# Editing a nanobody against a Shewanella DUF3630 family protein

Target, a DUF3630 family protein from Shewanella: MKVQFVESLLTAYAEVNLSAWDNLRLVLSECAHHGCEARGFEVEFVSDSGQAQHYWVEVGDMWLDCGRTNAYSATITRLSDAQVSRANTKKALECAILSQEQIGLLCMQNAHFDHC

Starting nanobody, numbered sequentially along the chain: QVQLQESGGGTVQPGGSLKLSCSAAPEISSRLKMMGWFRQAPGQEREFVAGILLSSGFAYYADSVKGRFTISRDNAMNAVYLQMNSVKAEDTAVYYCAASGRYANFKAAEKYDYWGQGTQVTVSS

The predicted pose of the binder on its target:
């Protein structure tokens, strides 16, 4: 059920290319509407081109990349286990978790919903 | 056979407020996934104003209206609204309601399957 929901979400929003922040808000809002537990993160990792910060969403044991925090347009993608591991193990990583209050504020402005 | 019907247009002074409404016909309402508002001033290209996902109510705005306009929907998801506050002369345009049976880029007019006939908003000094 969670895998099928995530796949449906990615398929439905493949063409919705918003800023990374708005992608994060979109994913959290849709997960809450469908009663799926989801947690937002600001993640820092090092790549060949230097350090980058992304917004990620954890849905169950799956991870979605919403894009670089400063991106004005990004595609939401599902991260592989290897990608998630690399981000946690190679450099000091910052991971910001949106509180229930922060998620509620985002969704109260746009929709009424429940969490997973 | 009107599938989307706008209402609420009119004349408003700069700094004032106006609320637009759009109703979807019952024949299409159950299959809609997103709705939006576009506007077109004389001699200008049509531009995106605001869009909303009918699932969660997630809303997205053009930079030119962010903080001033609010898109919303009713609980039955057969109508959407555009609350226009702090209006400026540059907001003068025909406002079109649009709807899609698919999720897609809010700003891409070609992704919307249904369109209203438009309602005039005039901001007079």
């Amino acid at each position: 059920m969670k895998v099928q929901f995530v796949e449906s979400l990615l398929t439905a929003y493949a063409e919705v290319n918003l800023s990374a922040w708005d992608n994060l808000r979109l994913v959290l809002s849709e997960c809450a509407h469908h009663g799926c537990e989801a947690r937002g993160f600001e993640v820092e990792f090092v790549s060949d081109s230097g350090q980058a910060q992304h917004y990620w969403v954890e849905v169950g044991d799956m991870w979605l990349d919403c894009g670089r925090t400063n991106a004005y347009s990004a595609t939401i993608t599902r991260l592989s286990d290897a990608q998630v591991s690399r981000a946690n193990t190679k450099k000091a990583l910052e991971c910001a978790i949106l509180s229930q209050e922060q998620i509620g504020l985002l969704c109260m402005q746009n929709a009424h919903f429940d969490h997973c | 056979q009107v599938q989307l019907q706008e209402s609420g247009g009119g004349t408003v002074q700069p700094g004032g407020s106006l609320k637009l409404s759009c109703s979807a016909a019952p024949e299409i309402s159950s299959r809609l996934k997103m709705m939006g508002w576009f506007r077109q001033a004389p001699g200008q290209e049509r531009e995106f104003v605001a869009g909303i996902l009918l699932s969660s109510g997630f809303a997205y705005y053009a930079d030119s209206v962010k903080g001033r306009f609010t898109i919303s929907r009713d609980n039955a998801m057969n109508a959407v609204y555009l609350q226009m506050n702090s209006v400026k002369a540059e907001d003068t345009a025909v406002y079109y309601c649009a709807a899609s049976g698919r999720y897609a880029n809010f700003k891409a007019a070609e992704k919307y399957d249904y369109w209203g006939q438009g309602t005039q908003v005039t901001v007079s000094s």

All structures and changes in binding described here were predicted, not measured.

## S56Y

Binder S56, in CDR2, lay against target S29, E30 and H33 and hydrogen-bonded to E30. Grafting S56Y onto the starting design loosened its predicted grip. The variant could not be placed reliably, perhaps because a tyrosine ring was too bulky so close to the target helix.

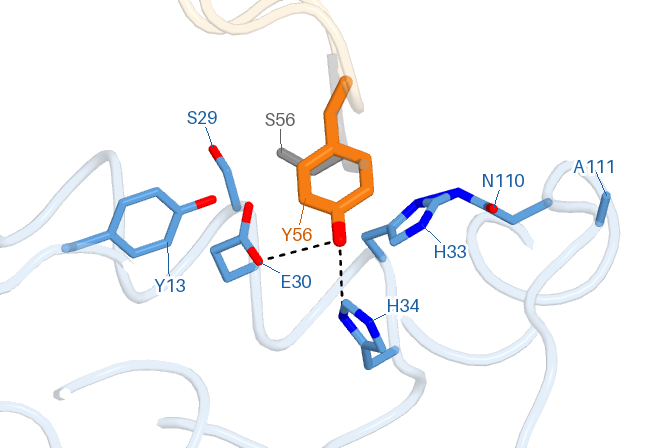
S56Y near target S29, E30 and H33, with the old side chain gray, the new one orange and target residues blue. These views use one predicted model apiece and draw its polar contacts as dashes; some don't hold up in repeat predictions, and the text doesn't count them.

## S55T+S56R

Binder S55 hydrogen-bonded to target E30 and made a backbone hydrogen bond with H33, beside S56. Predicted affinity following S55T+S56R, with the starting design still the running best, decreased. No dependable pose emerged. Arginine might have paired with E30, but its size, or the branching of threonine, may have crowded the loop.

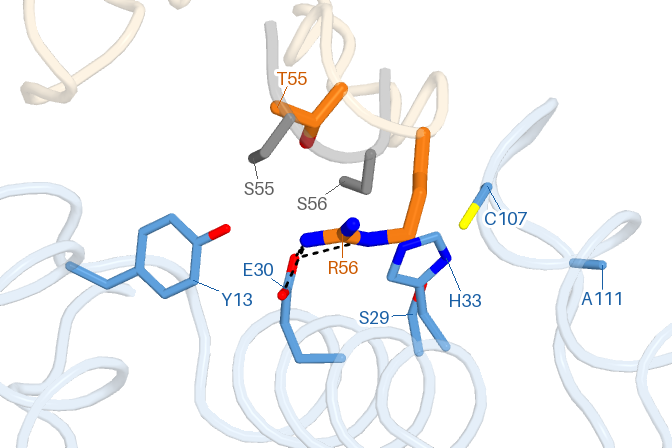
S55T+S56R near target S29, E30 and H33.

## F58V

Binder F58 rested on target L18, R25, L26 and S29. Were the binder to take on F58V, the model indicated, the result would be a large loss of binding. The pose became uncertain. Valine is hydrophobic too, but probably too short to cover the leucines as the ring had.

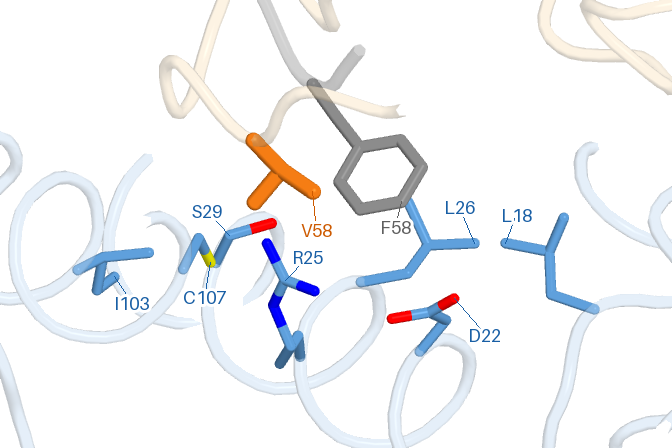
F58V among target L18, R25, L26 and S29.

## A104F+K111R

In CDR3, binder A104 grazed target E15 and V16, while K111 formed a salt bridge with E15. Grafting A104F+K111R onto the running best improved its predicted grip, and both edits were carried forward.

F104 still only grazed those residues, and R111 kept the bridge. The pose shifted, however, and binder N105 gained hydrogen bonds to the backbone of target V16 and N17. Better seating of CDR3 may explain the gain, though neither edit could be credited alone.

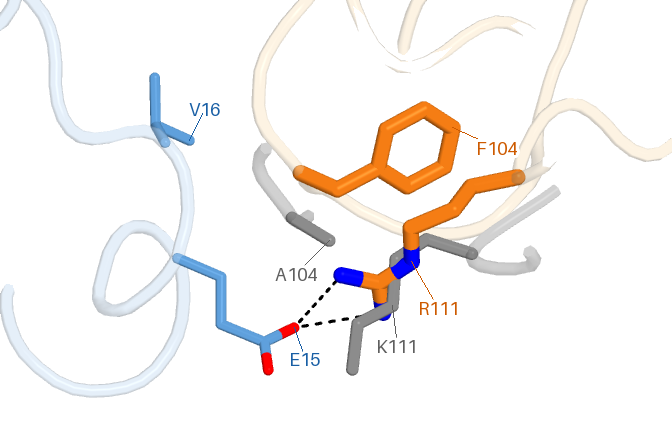
A104F+K111R beside target E15 and V16.

## F104Y

Binder F104 made only glancing contact with target E15 and V16. Computed affinity following F104Y, with the running best as reference, decreased. Tyrosine actually packed against E15, so the contacts did not explain the loss.

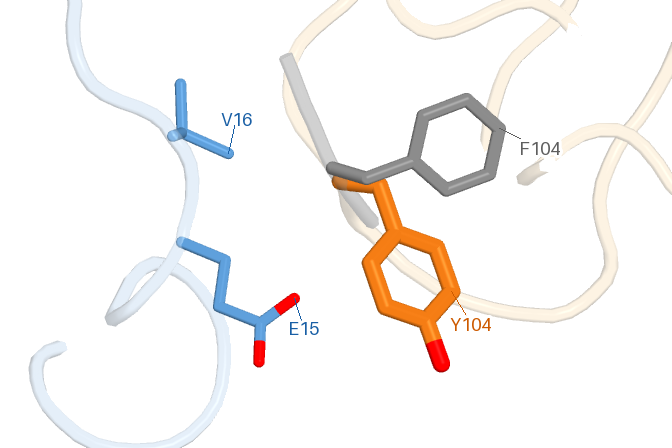
F104Y beside target E15 and V16.

## S56T

Binder S56 still met target S29, E30 and H33, with its hydrogen bond to E30 and now a backbone one to Q100. Were the binder to take on S56T, the predicted result would be an improvement in binding. This design became the running best.

The pose moved, leaving T56 against H33 alone. Binder L53 lost target L26, and S55 lost its bonds to E30 and H33. These losses did not explain the gain, but they suggested that hydrogen bonds to E30 were dispensable.

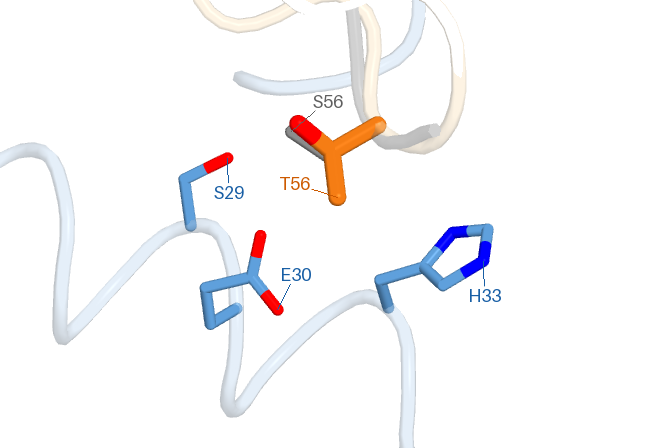
S56T near target S29, E30 and H33, with the old binder laid onto the new pose.

## F58H+Y103F

Binder F58 covered the patch around target L18 and L26, and Y103 leaned on target A12 and Y13. Grafting F58H+Y103F onto the running best greatly loosened its modelled grip, leaving no trustworthy pose. Polar histidine plausibly suited the leucines poorly, although the missing hydroxyl at 103 could also have mattered.

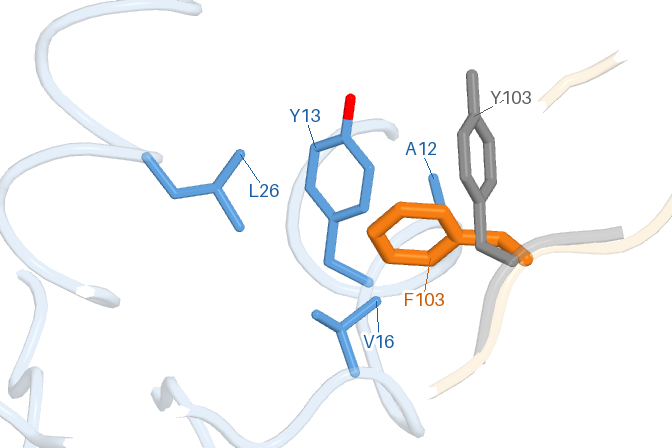
Y103F near target A12 and Y13, with the variant laid onto the earlier pose.

## F58Y

The ring of binder F58 sat against target L18, R25, L26 and S29. Predicted affinity following F58Y, relative to the running best, decreased sharply. The complex could not be modelled with confidence. Since only a hydroxyl had been added, the site seemed to lack either room or a hydrogen-bond partner for it.

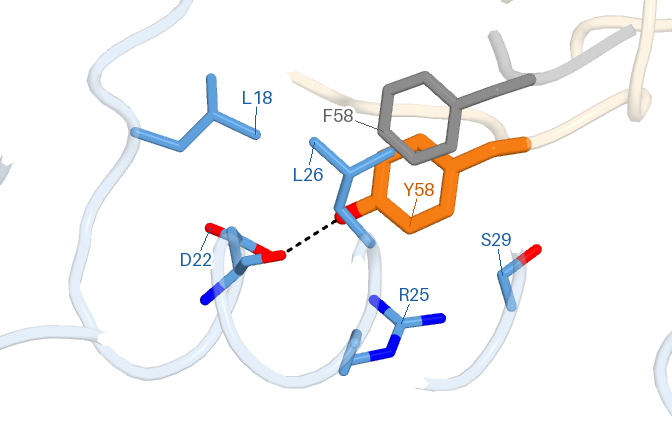
F58Y among target L18, R25, L26 and S29.

## Y60L+F104M

Binder Y60 packed against target L18 and D22, while F104 brushed E15 and V16. Were the binder to take on Y60L+F104M, the expected result would be a loss of binding.

L60 reached only D22, and M104 remained peripheral. As the pose shifted, binder F106 met target V16, but N105 lost its bond to the N17 backbone. Either lost contact could have been costly.

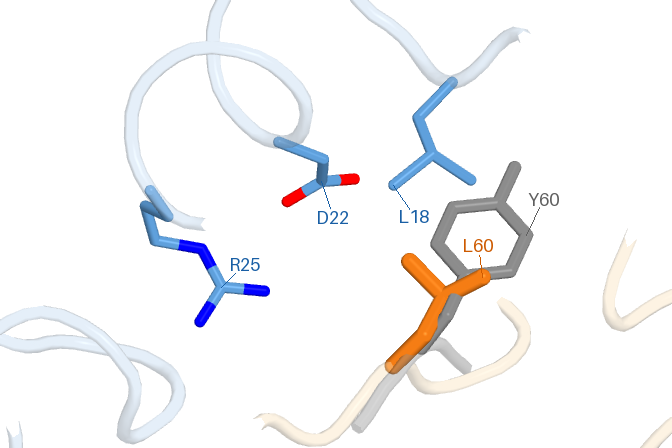
Y60L near target L18, D22 and R25.

## F58Y+Y103R

Binder F58 lay on the target's leucine patch, and Y103 on A12 and Y13. Grafting F58Y+Y103R onto the running best loosened its predicted grip severely, with no reliable placement. F58Y alone had already caused a large drop, so this said little about arginine at 103.

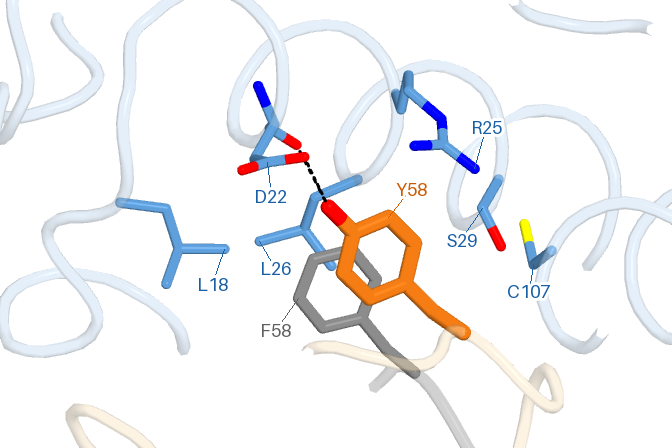
F58Y near target L18, D22, R25 and L26.

## L53T+F58R

Binder L53 touched target Y13, and F58 the surface spanning L18 to S29. Modelled affinity following L53T+F58R, against the running best, fell steeply. The binding mode was unresolved. Arginine would have brought positive charge to the leucines and target R25, while threonine offered Y13 less nonpolar surface; either could have hurt.

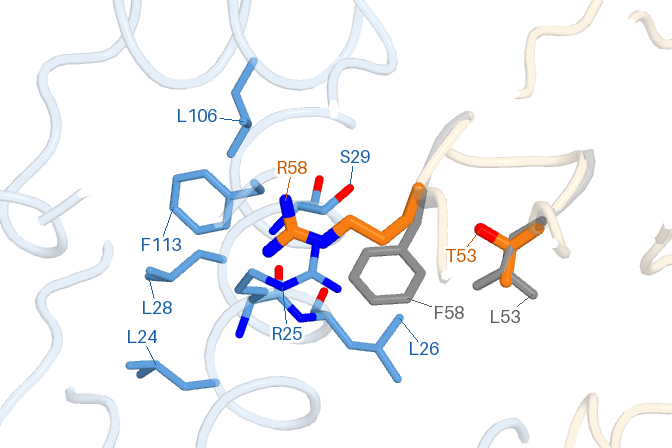
L53T+F58R near target R25, L26 and S29, with the variant laid onto the earlier pose.

## N105W+R111Y

Binder N105 made a backbone-to-backbone hydrogen bond with target E15 and also bonded to the V16 and N17 backbone, while R111 paired with the charge of E15. Were the binder to take on N105W+R111Y, the computed result would be a large loss of binding. No convincing pose remained. The aromatics removed both the amide and the positive charge, probably undoing the polar fit to this target loop.

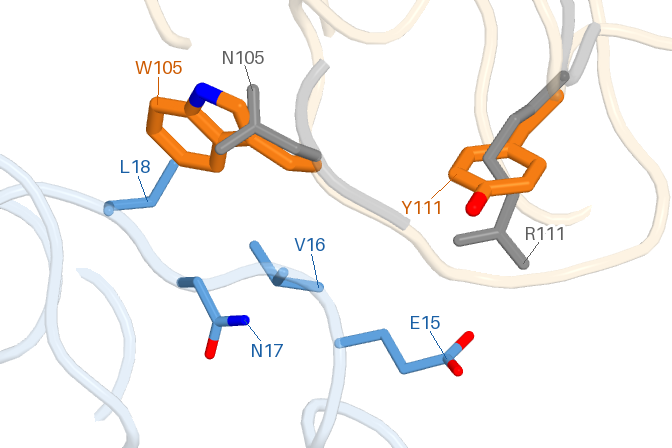
N105W+R111Y along target E15 to L18, with the variant laid onto the earlier pose.

## F58T+N105L

Binder F58 packed on the target's leucines, and N105 bonded to the backbone from E15 to N17. Grafting F58T+N105L onto the running best greatly weakened its predicted grip, and its position became uncertain. Threonine lacks a broad nonpolar face and leucine's side chain cannot hydrogen-bond, so both sites may have suffered.

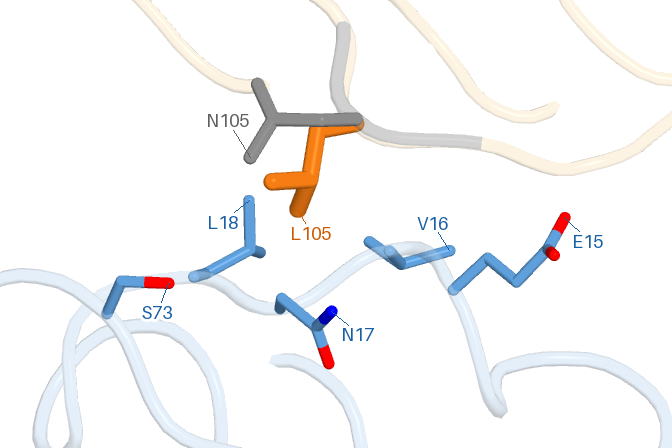
N105L along target E15 to L18, with the variant laid onto the earlier pose.

## Y60H+F104R

Binder Y60 contacted target L18 and D22, and F104 skimmed E15 and V16. Expected affinity following Y60H+F104R, with the running best as reference, decreased greatly. Without a credible pose, the cause stayed open, but placing arginine near acidic E15 was evidently not enough to carry the pair.

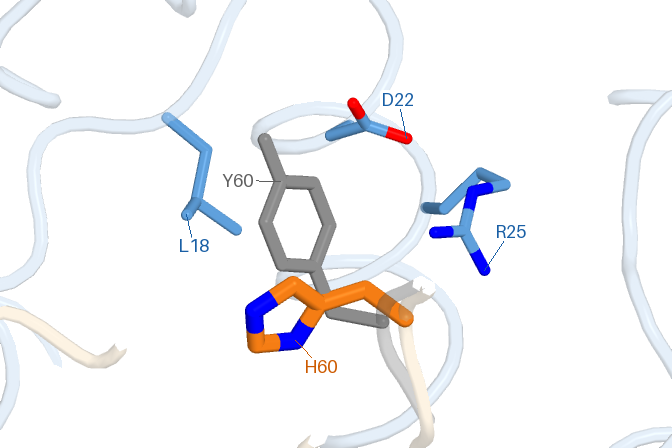
Y60H near target L18, D22 and R25, with the variant laid onto the earlier pose.

## S55P+Y60R

Binder S55 now only brushed target Y13 and H33, while Y60 lay against L18 and D22. Were the binder to take on S55P+Y60R, the predicted result would be a large loss of binding. The model settled on no clear arrangement. Proline may have distorted CDR2, or arginine, though attractive to target D22, may have been repelled by R25.

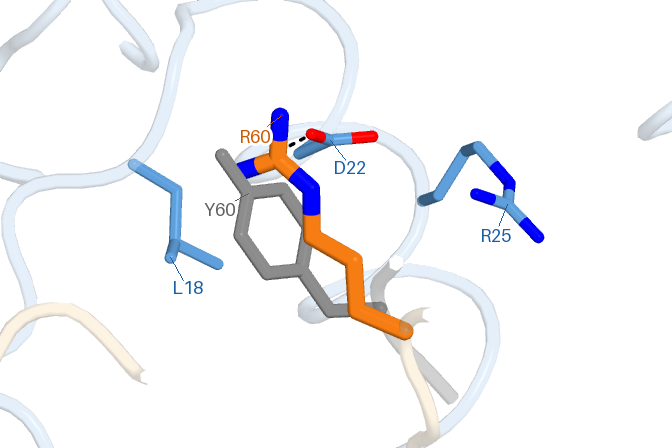
Y60R near target L18, D22 and R25.

## A59Q+Y60L

Binder A59 made a backbone hydrogen bond with target R25, next to Y60 on L18 and D22. Grafting A59Q+Y60L onto the running best improved its predicted grip, and both edits were kept.

Q59 preserved the backbone bond and L60 touched only D22, so no new contact accounted for the gain. Y60L had fared worse alongside F104M, suggesting that its partner edit mattered and that losing L18 contact here was tolerable.

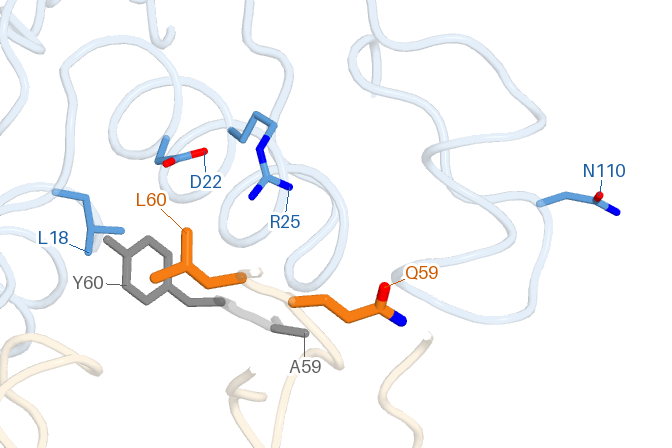
A59Q+Y60L near target L18, D22 and R25.

## N105D

Binder N105 now bonded to the backbone of target E15 and N17. Predicted affinity following N105D, compared with the running best, decreased. D105 kept the backbone-to-backbone bond with E15 but lost the bond to N17. Aspartate lacks asparagine's side-chain donor and brings negative charge near E15, either of which could explain the decline.

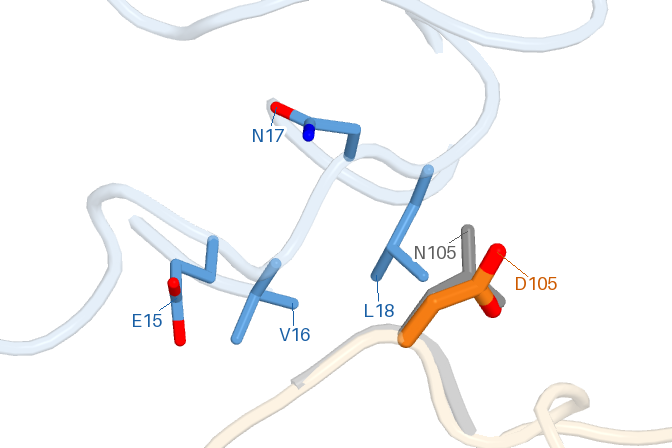
N105D along target E15 to L18.

## The final design

The best design carried S56T+A59Q+Y60L+A104F+K111R. It was predicted to bind far better than the start, with moderate confidence in its interface.

Final sequence: QVQLQESGGGTVQPGGSLKLSCSAAPEISSRLKMMGWFRQAPGQEREFVAGILLSTGFQLYADSVKGRFTISRDNAMNAVYLQMNSVKAEDTAVYYCAASGRYFNFKAAERYDYWGQGTQVTVSS

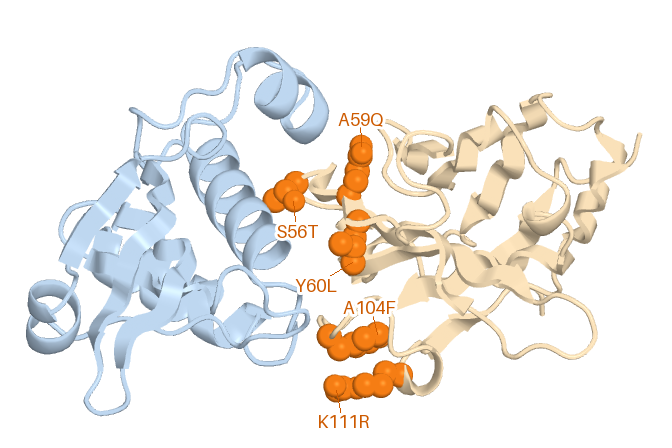
The final complex, with the target pale blue, the binder pale orange and the changed side chains as orange spheres.

## What this target wants

The predictions favored phenylalanine at binder 58, against target L18, R25 and L26. Every design replacing it fared far worse, and valine and tyrosine each did so alone. At the target's E15 to N17 loop, they favored asparagine at binder 105 for backbone hydrogen bonding and a positive side chain at 111, arginine in the best design, to pair with E15. Aspartate at 105 was disfavored, as were paired edits placing hydrophobic residues there.

Around these anchors, the predictions favored a small threonine at binder 56 against target H33, with bulky residues best avoided. They also favored Q59 and L60 together, beside target R25 and D22, and phenylalanine over tyrosine at 104. Binder L53 and Y103 covered target Y13 and seemed worth retaining, though neither was changed alone. Adding arginine near the target's acidic residues never helped in the pairs that introduced a new positive charge.